Near the very end of the target chain sits a tyrosine, a broad aromatic side chain at the edge of a surface rich in arginine and lysine. The target is a type II toxin-antitoxin mRNA interferase toxin of the RelE/StbE family, from Alphaproteobacteria, and the binder is an 83-residue, three-helix minibinder. All structures and binding effects here are model predictions, and experiments might show something different.

Target sequence: MAYKVFIPGRVQKQIDKLPRNVWLRVRSVIDQLEDNPRSNRAKKLSGLPDTWRIRAGDYRILYSIEDDKLIVLVIKIGHRREIYR

Starting binder sequence: MTPVERLQRQLRRLYRAARNRPASGSPRLPRELEDVMFDVRSVMFDADMMQEDGLDPEALAKIERKAIRVYARGRRLLARLRQ

The two are predicted to dock like this:
């Protein structure tokens, strides 16, 4: 396990509200970040040097990478069709 | 350049300034700047998703309002580093 993933309380609350099947998919993608936070399915956010996003079904997961500390911080989870409700 | 693109440019500059900030004697200022950096990333994510999924005027207005608030707060916090 190469990176330690931190999920702040407010993000954890978002995850806890997800339906079970979505929860499992999101959890699986987050767990994969521990081994490879820069997979070919991840995209870097333009102009933010440490910030990335990755798909989990209809959801996008926003995270940052601190290589010197081997830390991934999960910042936000957004649904593509409900981004500003 | 659209208004949201201008705000994104401003937020990217703010983010870099906060990230590269000099040390502060204030115990609260570093945490407040980290909160701003967190919020900038959140707003930039929302803008990125809107561009991917298509323009929605209501969503655009919400992103713009949030970007303005985050930018103003970040500028005030960075100005305090000079005191």
């Amino acid at each position: 396990m190469a990176y330690k993933v931190f999920i702040p309380g407010r993000v954890q609350k978002q995850i806890d509200k997800l339906p079970r099947n979505v929860w499992l998919r999101v959890r699986s993608v987050i767990d994969q970040l521990e081994d490879n936070p820069r997979s070919n399915r991840a995209k870097k956010l333009s102009g933010l040097p440490d910030t990335w996003r990755i798909r989990a079904g209809d959801y996008r997961i926003l995270y940052s990478i601190e290589d010197d500390k081997l830390i991934v911080l999960v910042i936000k989870i957004g649904h593509r069709r409900e981004i500003y409700r | 350049m659209t208004p949201v693109e201008r705000l994104q440019r401003q937020l990217r500059r703010l983010y870099r300034a906060a990230r590269n900030r000099p040390a502060s004697g204030s115990p609260r200022l570093p945490r407040e700047l980290e909160d701003v950096m967190f919020d900038v990333r959140s707003v930039m994510f929302d803008a990125d998703m809107m561009q991917e999924d298509g323009l929605d005027p209501e969503a655009l207005a919400k992103i713009e309002r949030k970007a303005i608030r985050v930018y103003a707060r970040g500028r005030r916090l960075l100005a305090r580093l000079r005191q």

That tyrosine, the target's Tyr84, lies against the binder's third helix. The second helix crosses the target's strands, including Arg53, Arg60, Ile75 and Lys76, while the first meets the target's loop from Gly47 to Asp50. Each variant is built on and compared with the current lead, initially the starting design. Mutations always refer to the binder.

## Variant 1: K62R

K62R leaves the calculation essentially unmoved, so the lead stays. In helix 3, lysine rests against the target's Tyr84, whereas arginine hydrogen-bonds to that residue's backbone. The charge is conserved, and the two contacts appear to be of similar value.

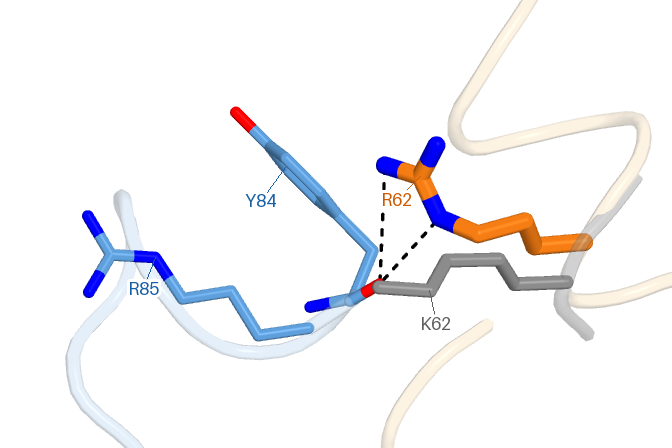
K62R beside the target's Tyr84 and Arg85, with the old side chain gray, the new one orange and target residues blue. Throughout, dashed lines are the polar contacts of just the one model drawn; some don't hold up in repeat predictions, and the text doesn't count them.

## Variant 2: R41T/D46R

The calculation strongly disfavors R41T/D46R, and no reliable binding pose emerges. In helix 2, Arg41 had lain against the target's Thr51 and Ile75 and hydrogen-bonded to its Ser64, while Asp46 formed a salt bridge with its Lys76. Threonine has much less reach, and a new arginine could repel that lysine. Either change might be responsible.

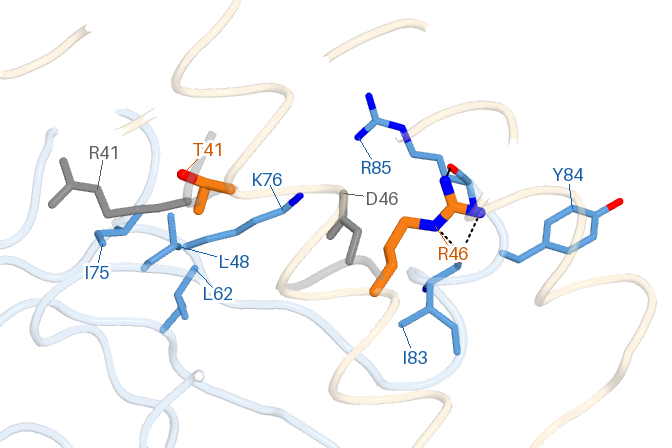
R41T/D46R with target residues including Ile75, Lys76 and Tyr84.

## Variant 3: Y15N/I63L

Y15N/I63L is disfavored by the calculation. In helix 1, tyrosine covers the target's Leu48 and Pro49, but the smaller asparagine reaches only Leu48. In helix 3, leucine gives up isoleucine's contact with the target's Tyr84. Contacts gained elsewhere apparently fail to offset the lost packing.

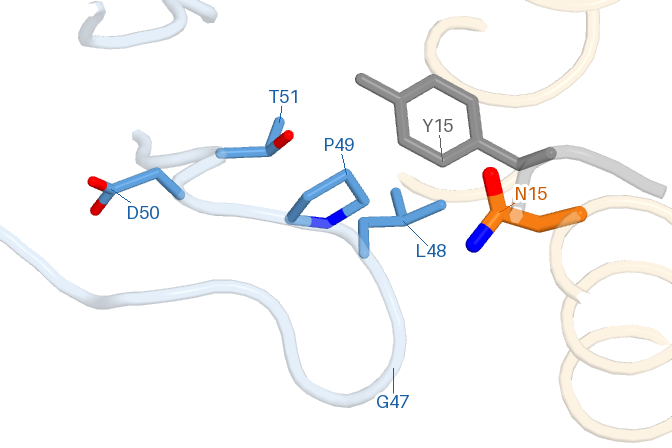
Y15N at the target's Leu48, Pro49 and Asp50.

## Variant 4: R19V/R41I

With R19V/R41I, the design is strongly disfavored and cannot be placed on the target with confidence. Valine cannot make Arg19's salt bridge to the target's Asp50, nor can isoleucine make Arg41's hydrogen bond to the target's Ser64. Both poorly placed variants lack Arg41, which suggests it matters, although each carries another mutation.

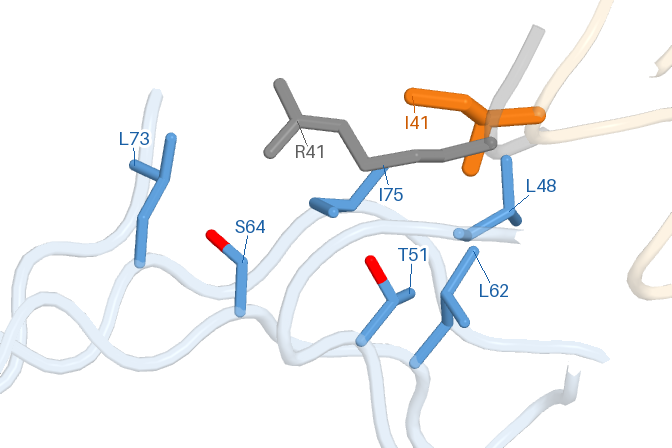
R41I near the target's Thr51, Ser64 and Ile75.

## Variant 5: M49D

The calculation disfavors M49D. This helix 2 methionine lies against the target's Arg60, Arg80 and Ile83. Aspartate gains a salt bridge with Arg60 but loses the other contacts. Arginine has a hydrocarbon stem as well as a charged tip, so a flexible, nonpolar partner may suit this patch better than a short acid.

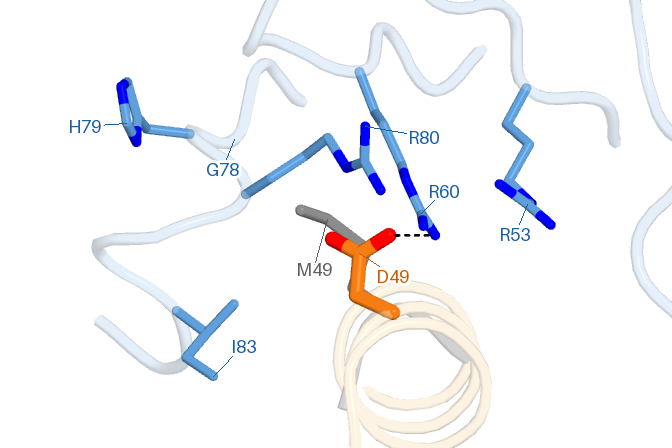
M49D among the target's Arg60, Arg80 and Ile83.

## Variant 6: R12A

R12A is favored by the calculation and becomes the current lead. Arginine and alanine both sit against the target's Gly47 from helix 1, so the contacts do not explain the gain. Alanine's preference for helices, or the removal of a positive charge facing a basic target, might contribute.

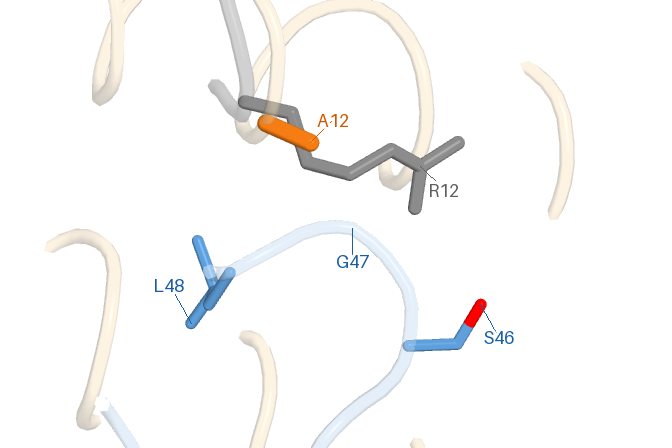
R12A next to the target's Ser46, Gly47 and Leu48.

## Variant 7: D56N/K62H

D56N/K62H makes no appreciable difference to the calculation and is not kept. Neither aspartate nor asparagine at loop position 56 holds a lasting contact with the target. Histidine lies more fully against the target's Tyr84 than lysine does, with no evident benefit.

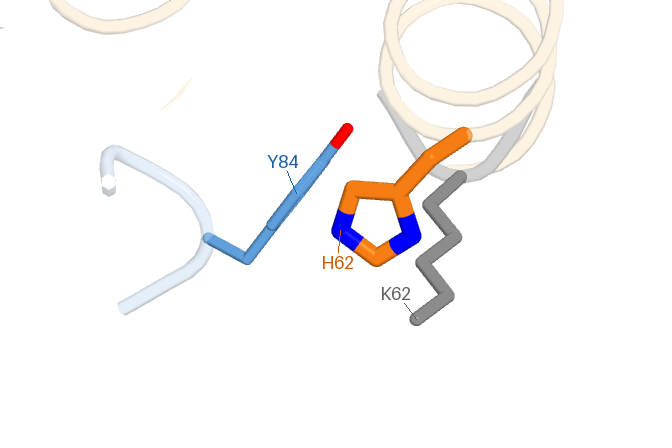
K62H beside the target's Tyr84.

## Variant 8: R16E/R19F

R16E/R19F is heavily disfavored. In helix 1, Arg16 had donated a hydrogen bond to the backbone of the target's Gly47, and Arg19 had touched the target's Pro49 and paired with its Asp50. Neither replacement stays in contact. The loop's backbone oxygen and acidic side chain probably call for donors and positive charge, which glutamate and phenylalanine lack.

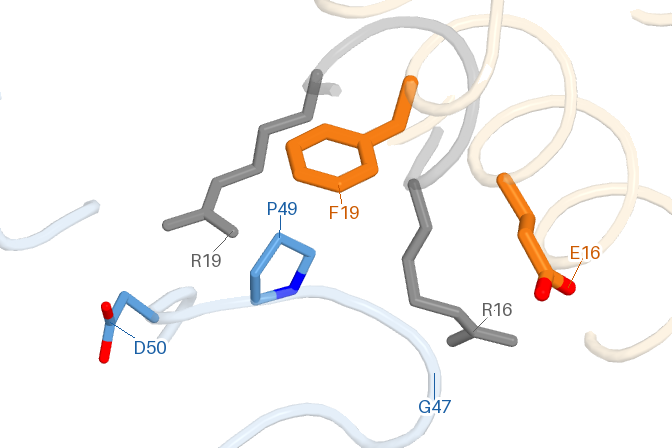
R16E/R19F facing the target's Gly47, Pro49 and Asp50.

## Variant 9: S42A/D53G

The calculation favors S42A/D53G, and both mutations join the lead. In helix 2, alanine gives up serine's hydrogen bond to the target's Lys76 and only grazes nearby side chains, while glycine loses aspartate's salt bridge with the target's Arg80. Meanwhile, the binder's Phe38 gains contact with the target's Pro8 and Leu73. Smaller residues may let the helix settle differently, though the credit cannot be divided between them.

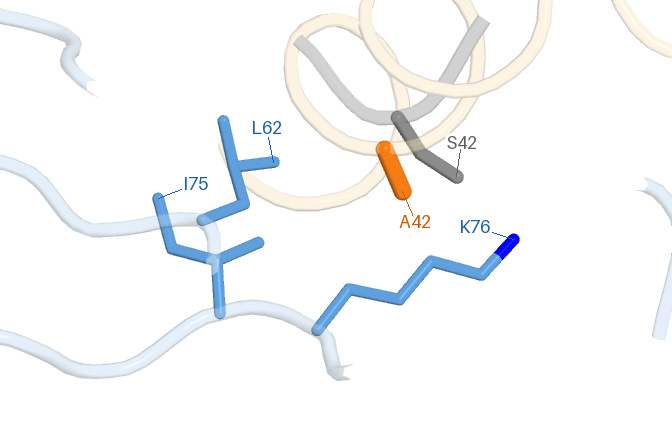
S42A near the target's Leu62, Ile75 and Lys76.

## Variant 10: Y15M/F38I

Y15M/F38I is strongly disfavored by the calculation. Tyr15 now spans the target's Leu48, Pro49 and Asp50 and hydrogen-bonds to Asp50, but methionine keeps only Leu48. In helix 2, Phe38 covers the target's Pro8, Arg10, Leu73 and Ile75, whereas isoleucine just brushes the last two. Both patches lose a broad ring, plausibly at a cost to packing.

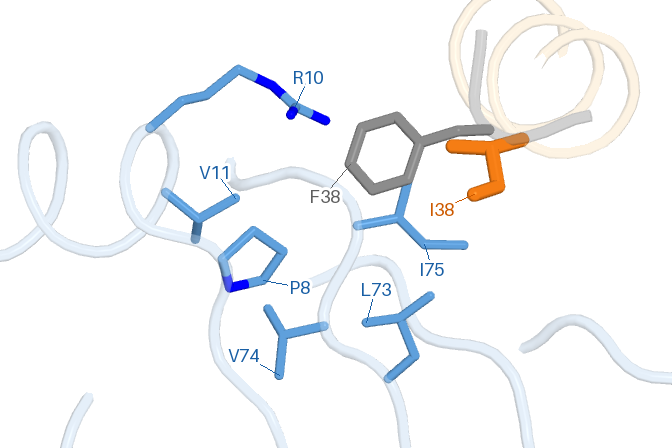
F38I over the target's Pro8, Arg10, Leu73 and Ile75.

## Variant 11: D48E/K62R

D48E/K62R is favored, and this variant takes over as the current lead. One carbon longer than aspartate, the helix 2 glutamate keeps the salt bridge with the target's Arg53 while reaching its Leu45 and hydrogen-bonding to the backbone of its Ser46. Arg62 only skims the target's tail. Since K62R alone was neutral in the starting design, D48E is the likelier source of the gain.

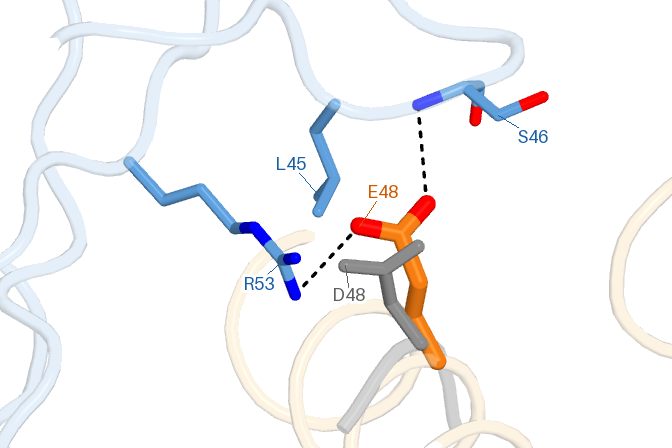
D48E with the target's Leu45, Ser46 and Arg53.

## Variant 12: E48S

On its own, E48S is disfavored by the calculation. Serine can hydrogen-bond to the target's Arg53, but it loses the salt bridge and the contacts with the target's Leu45 and Ser46. Taken with the aspartate comparison, this suggests that position 48 benefits from both charge and length.

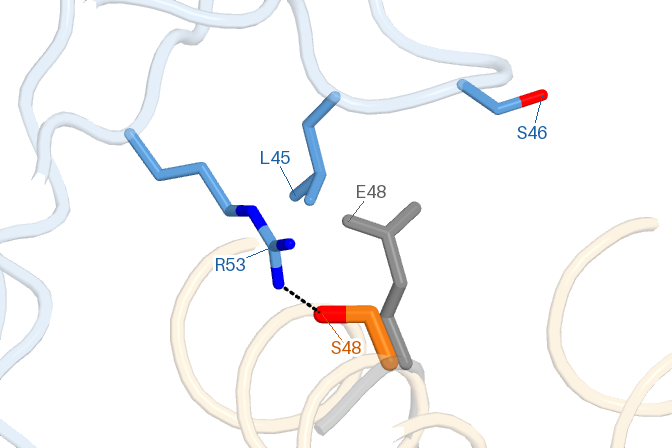
E48S beside the target's Leu45, Ser46 and Arg53.

## Variant 13: Y15M/L81I

The calculation strongly disfavors Y15M/L81I. Methionine again keeps the target's Leu48 but loses its Pro49 and Asp50, and the binder's Arg16 and Arg41 lose their original hydrogen bonds. Position 81, in helix 3, has no sustained target contact before or after. Y15M is therefore the more likely cause, though L81I could affect the binder's fold.

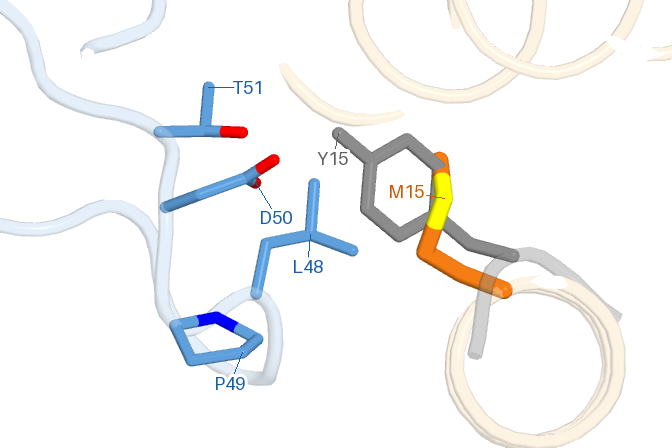
Y15M against the target's Leu48, Pro49 and Asp50.

## Variant 14: M44A/E48S

For M44A/E48S, the result is strongly unfavorable. In helix 2, Met44 rests on the target's Leu48, which alanine scarcely reaches, and serine again offers only a hydrogen bond to the target's Arg53. Helix 1 also loses contacts with the target's loop. The drop is larger than with E48S alone, suggesting that the bulk of Met44 helps support this region.

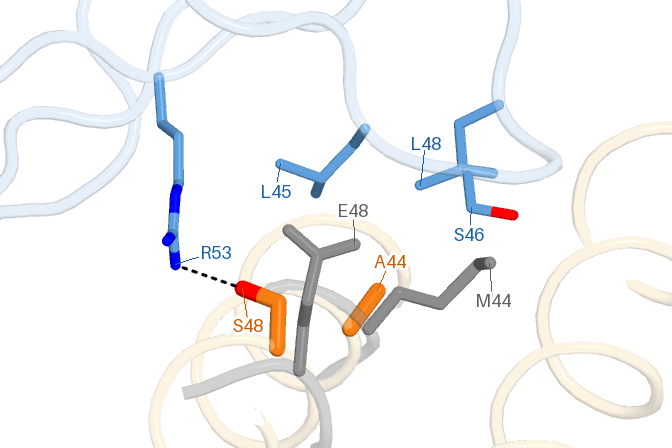
M44A/E48S near the target's Leu45, Ser46, Leu48 and Arg53.

## Variant 15: R19Q/E48S

R19Q/E48S is strongly disfavored. Neutral glutamine loses arginine's salt bridge with the target's Asp50 and hardly touches its Pro49, while Ser48 behaves as before. The binder's Tyr15 and Arg16 also lose their hydrogen bonds to the loop. The added penalty over E48S alone suggests that Arg19 helps hold helix 1 in place.

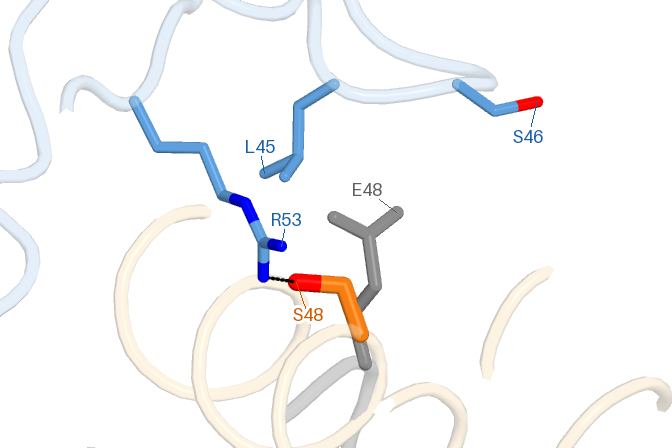
E48S with the target's Leu45, Ser46 and Arg53.

## Variant 16: Y15M/F38I

Applied to the lead that now carries Glu48 and Arg62, Y15M/F38I is again strongly disfavored by the calculation. Methionine keeps the target's Leu48 and Pro49 this time but still misses its Asp50, and isoleucine only grazes the target's Leu73 and Ile75. Nonpolar character alone seems insufficient to replace this pair of rings.

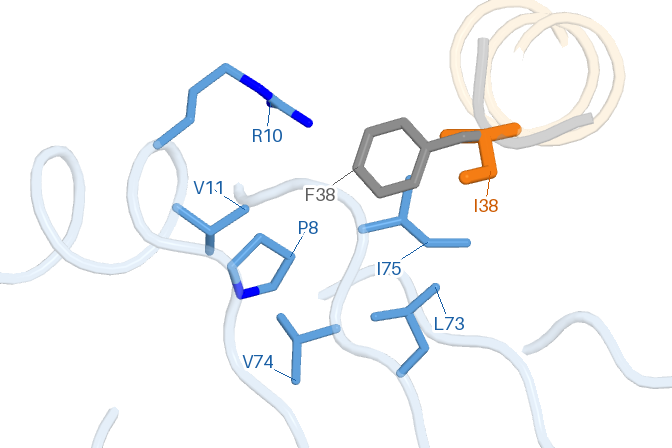
F38I facing the target's Pro8, Arg10, Leu73 and Ile75.

## Variant 17: E48S/M50L

The calculation heavily disfavors E48S/M50L. Serine again reduces glutamate's interactions to a hydrogen bond with the target's Arg53. In helix 2, Met50 lies against the target's Tyr84, which leucine only just reaches. As the drop exceeds that of E48S alone, methionine's longer, unbranched chain may fit the ring better.

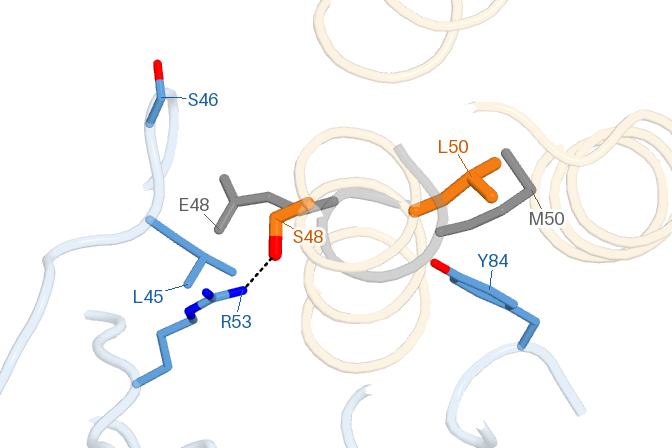
E48S/M50L with the target's Leu45, Ser46, Arg53 and Tyr84.

## Variant 18: Q8E/Y15M

Q8E/Y15M is strongly disfavored by the calculation. In helix 1, glutamate touches the target's Gly47, where glutamine made no lasting contact, and methionine retains only the target's Pro49. The binder's Ala12, Arg16 and Arg19 all lose loop contacts. Every Y15M variant loses the Arg16 hydrogen bond, suggesting that tyrosine helps position its neighbors.

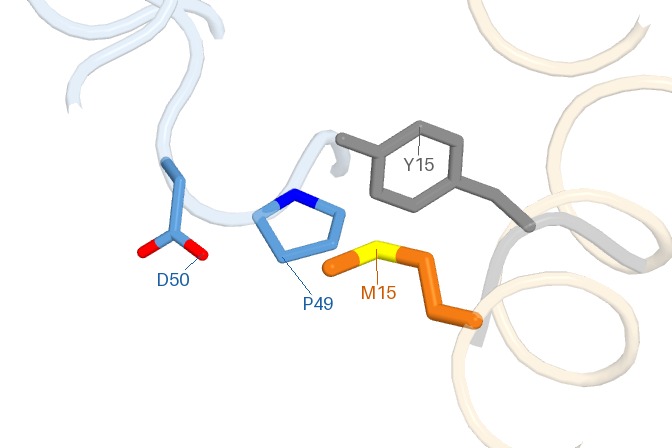
Y15M near the target's Pro49 and Asp50, with the old binder superimposed on the new pose.

## What the target wants from a binder

The best design overall is variant 11, which carries R12A/S42A/D48E/D53G/K62R. The calculation strongly favors it over the starting design and predicts its interface with confidence.

Final binder sequence: MTPVERLQRQLARLYRAARNRPASGSPRLPRELEDVMFDVRAVMFDAEMMQEGGLDPEALARIERKAIRVYARGRRLLARLRQ

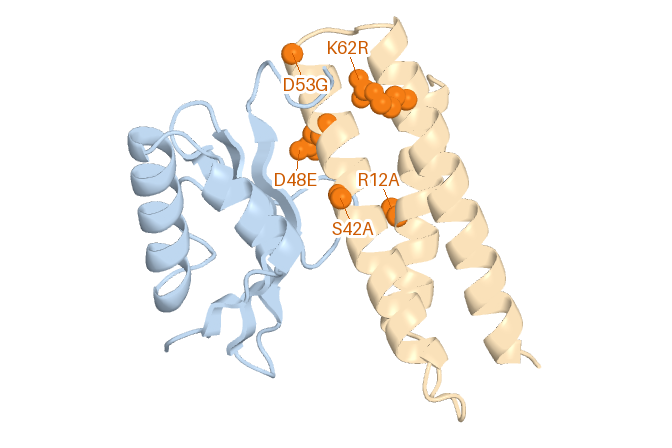
The final complex, with the target pale blue, the binder pale orange and side chains that differ from the start shown as orange spheres.

In helix 1, the predictions favor an aromatic hydrogen-bond donor, Tyr15, over the target's Leu48 to Asp50. Beside it they favor long, basic donors: Arg16 for the target's Gly47 backbone and Arg19 for its Asp50. Alanine is preferred to arginine at position 12.

In helix 2, they favor Glu48, an acid long enough to span the target's Ser46 backbone and Arg53, and flexible methionines at 44, 49 and 50 against the target's Leu48, Ile83 and Tyr84, respectively. Small residues at 42 and 53 are favored as a pair. Phe38, Arg41 and Asp46 appear worth keeping, although none was changed alone. The binder's Phe45 lies centrally against the target's strands and its Glu52 pairs with the target's Arg53, but neither was varied. Position 62 tolerates lysine, arginine or histidine.

The predictions argue against shrinking the aromatic side chains, removing the arginines at 16, 19 and 41, putting serine at 48, or trading the broad packing at 49 for a short acid. Even on this highly charged target, an added salt bridge does not guarantee better predicted binding.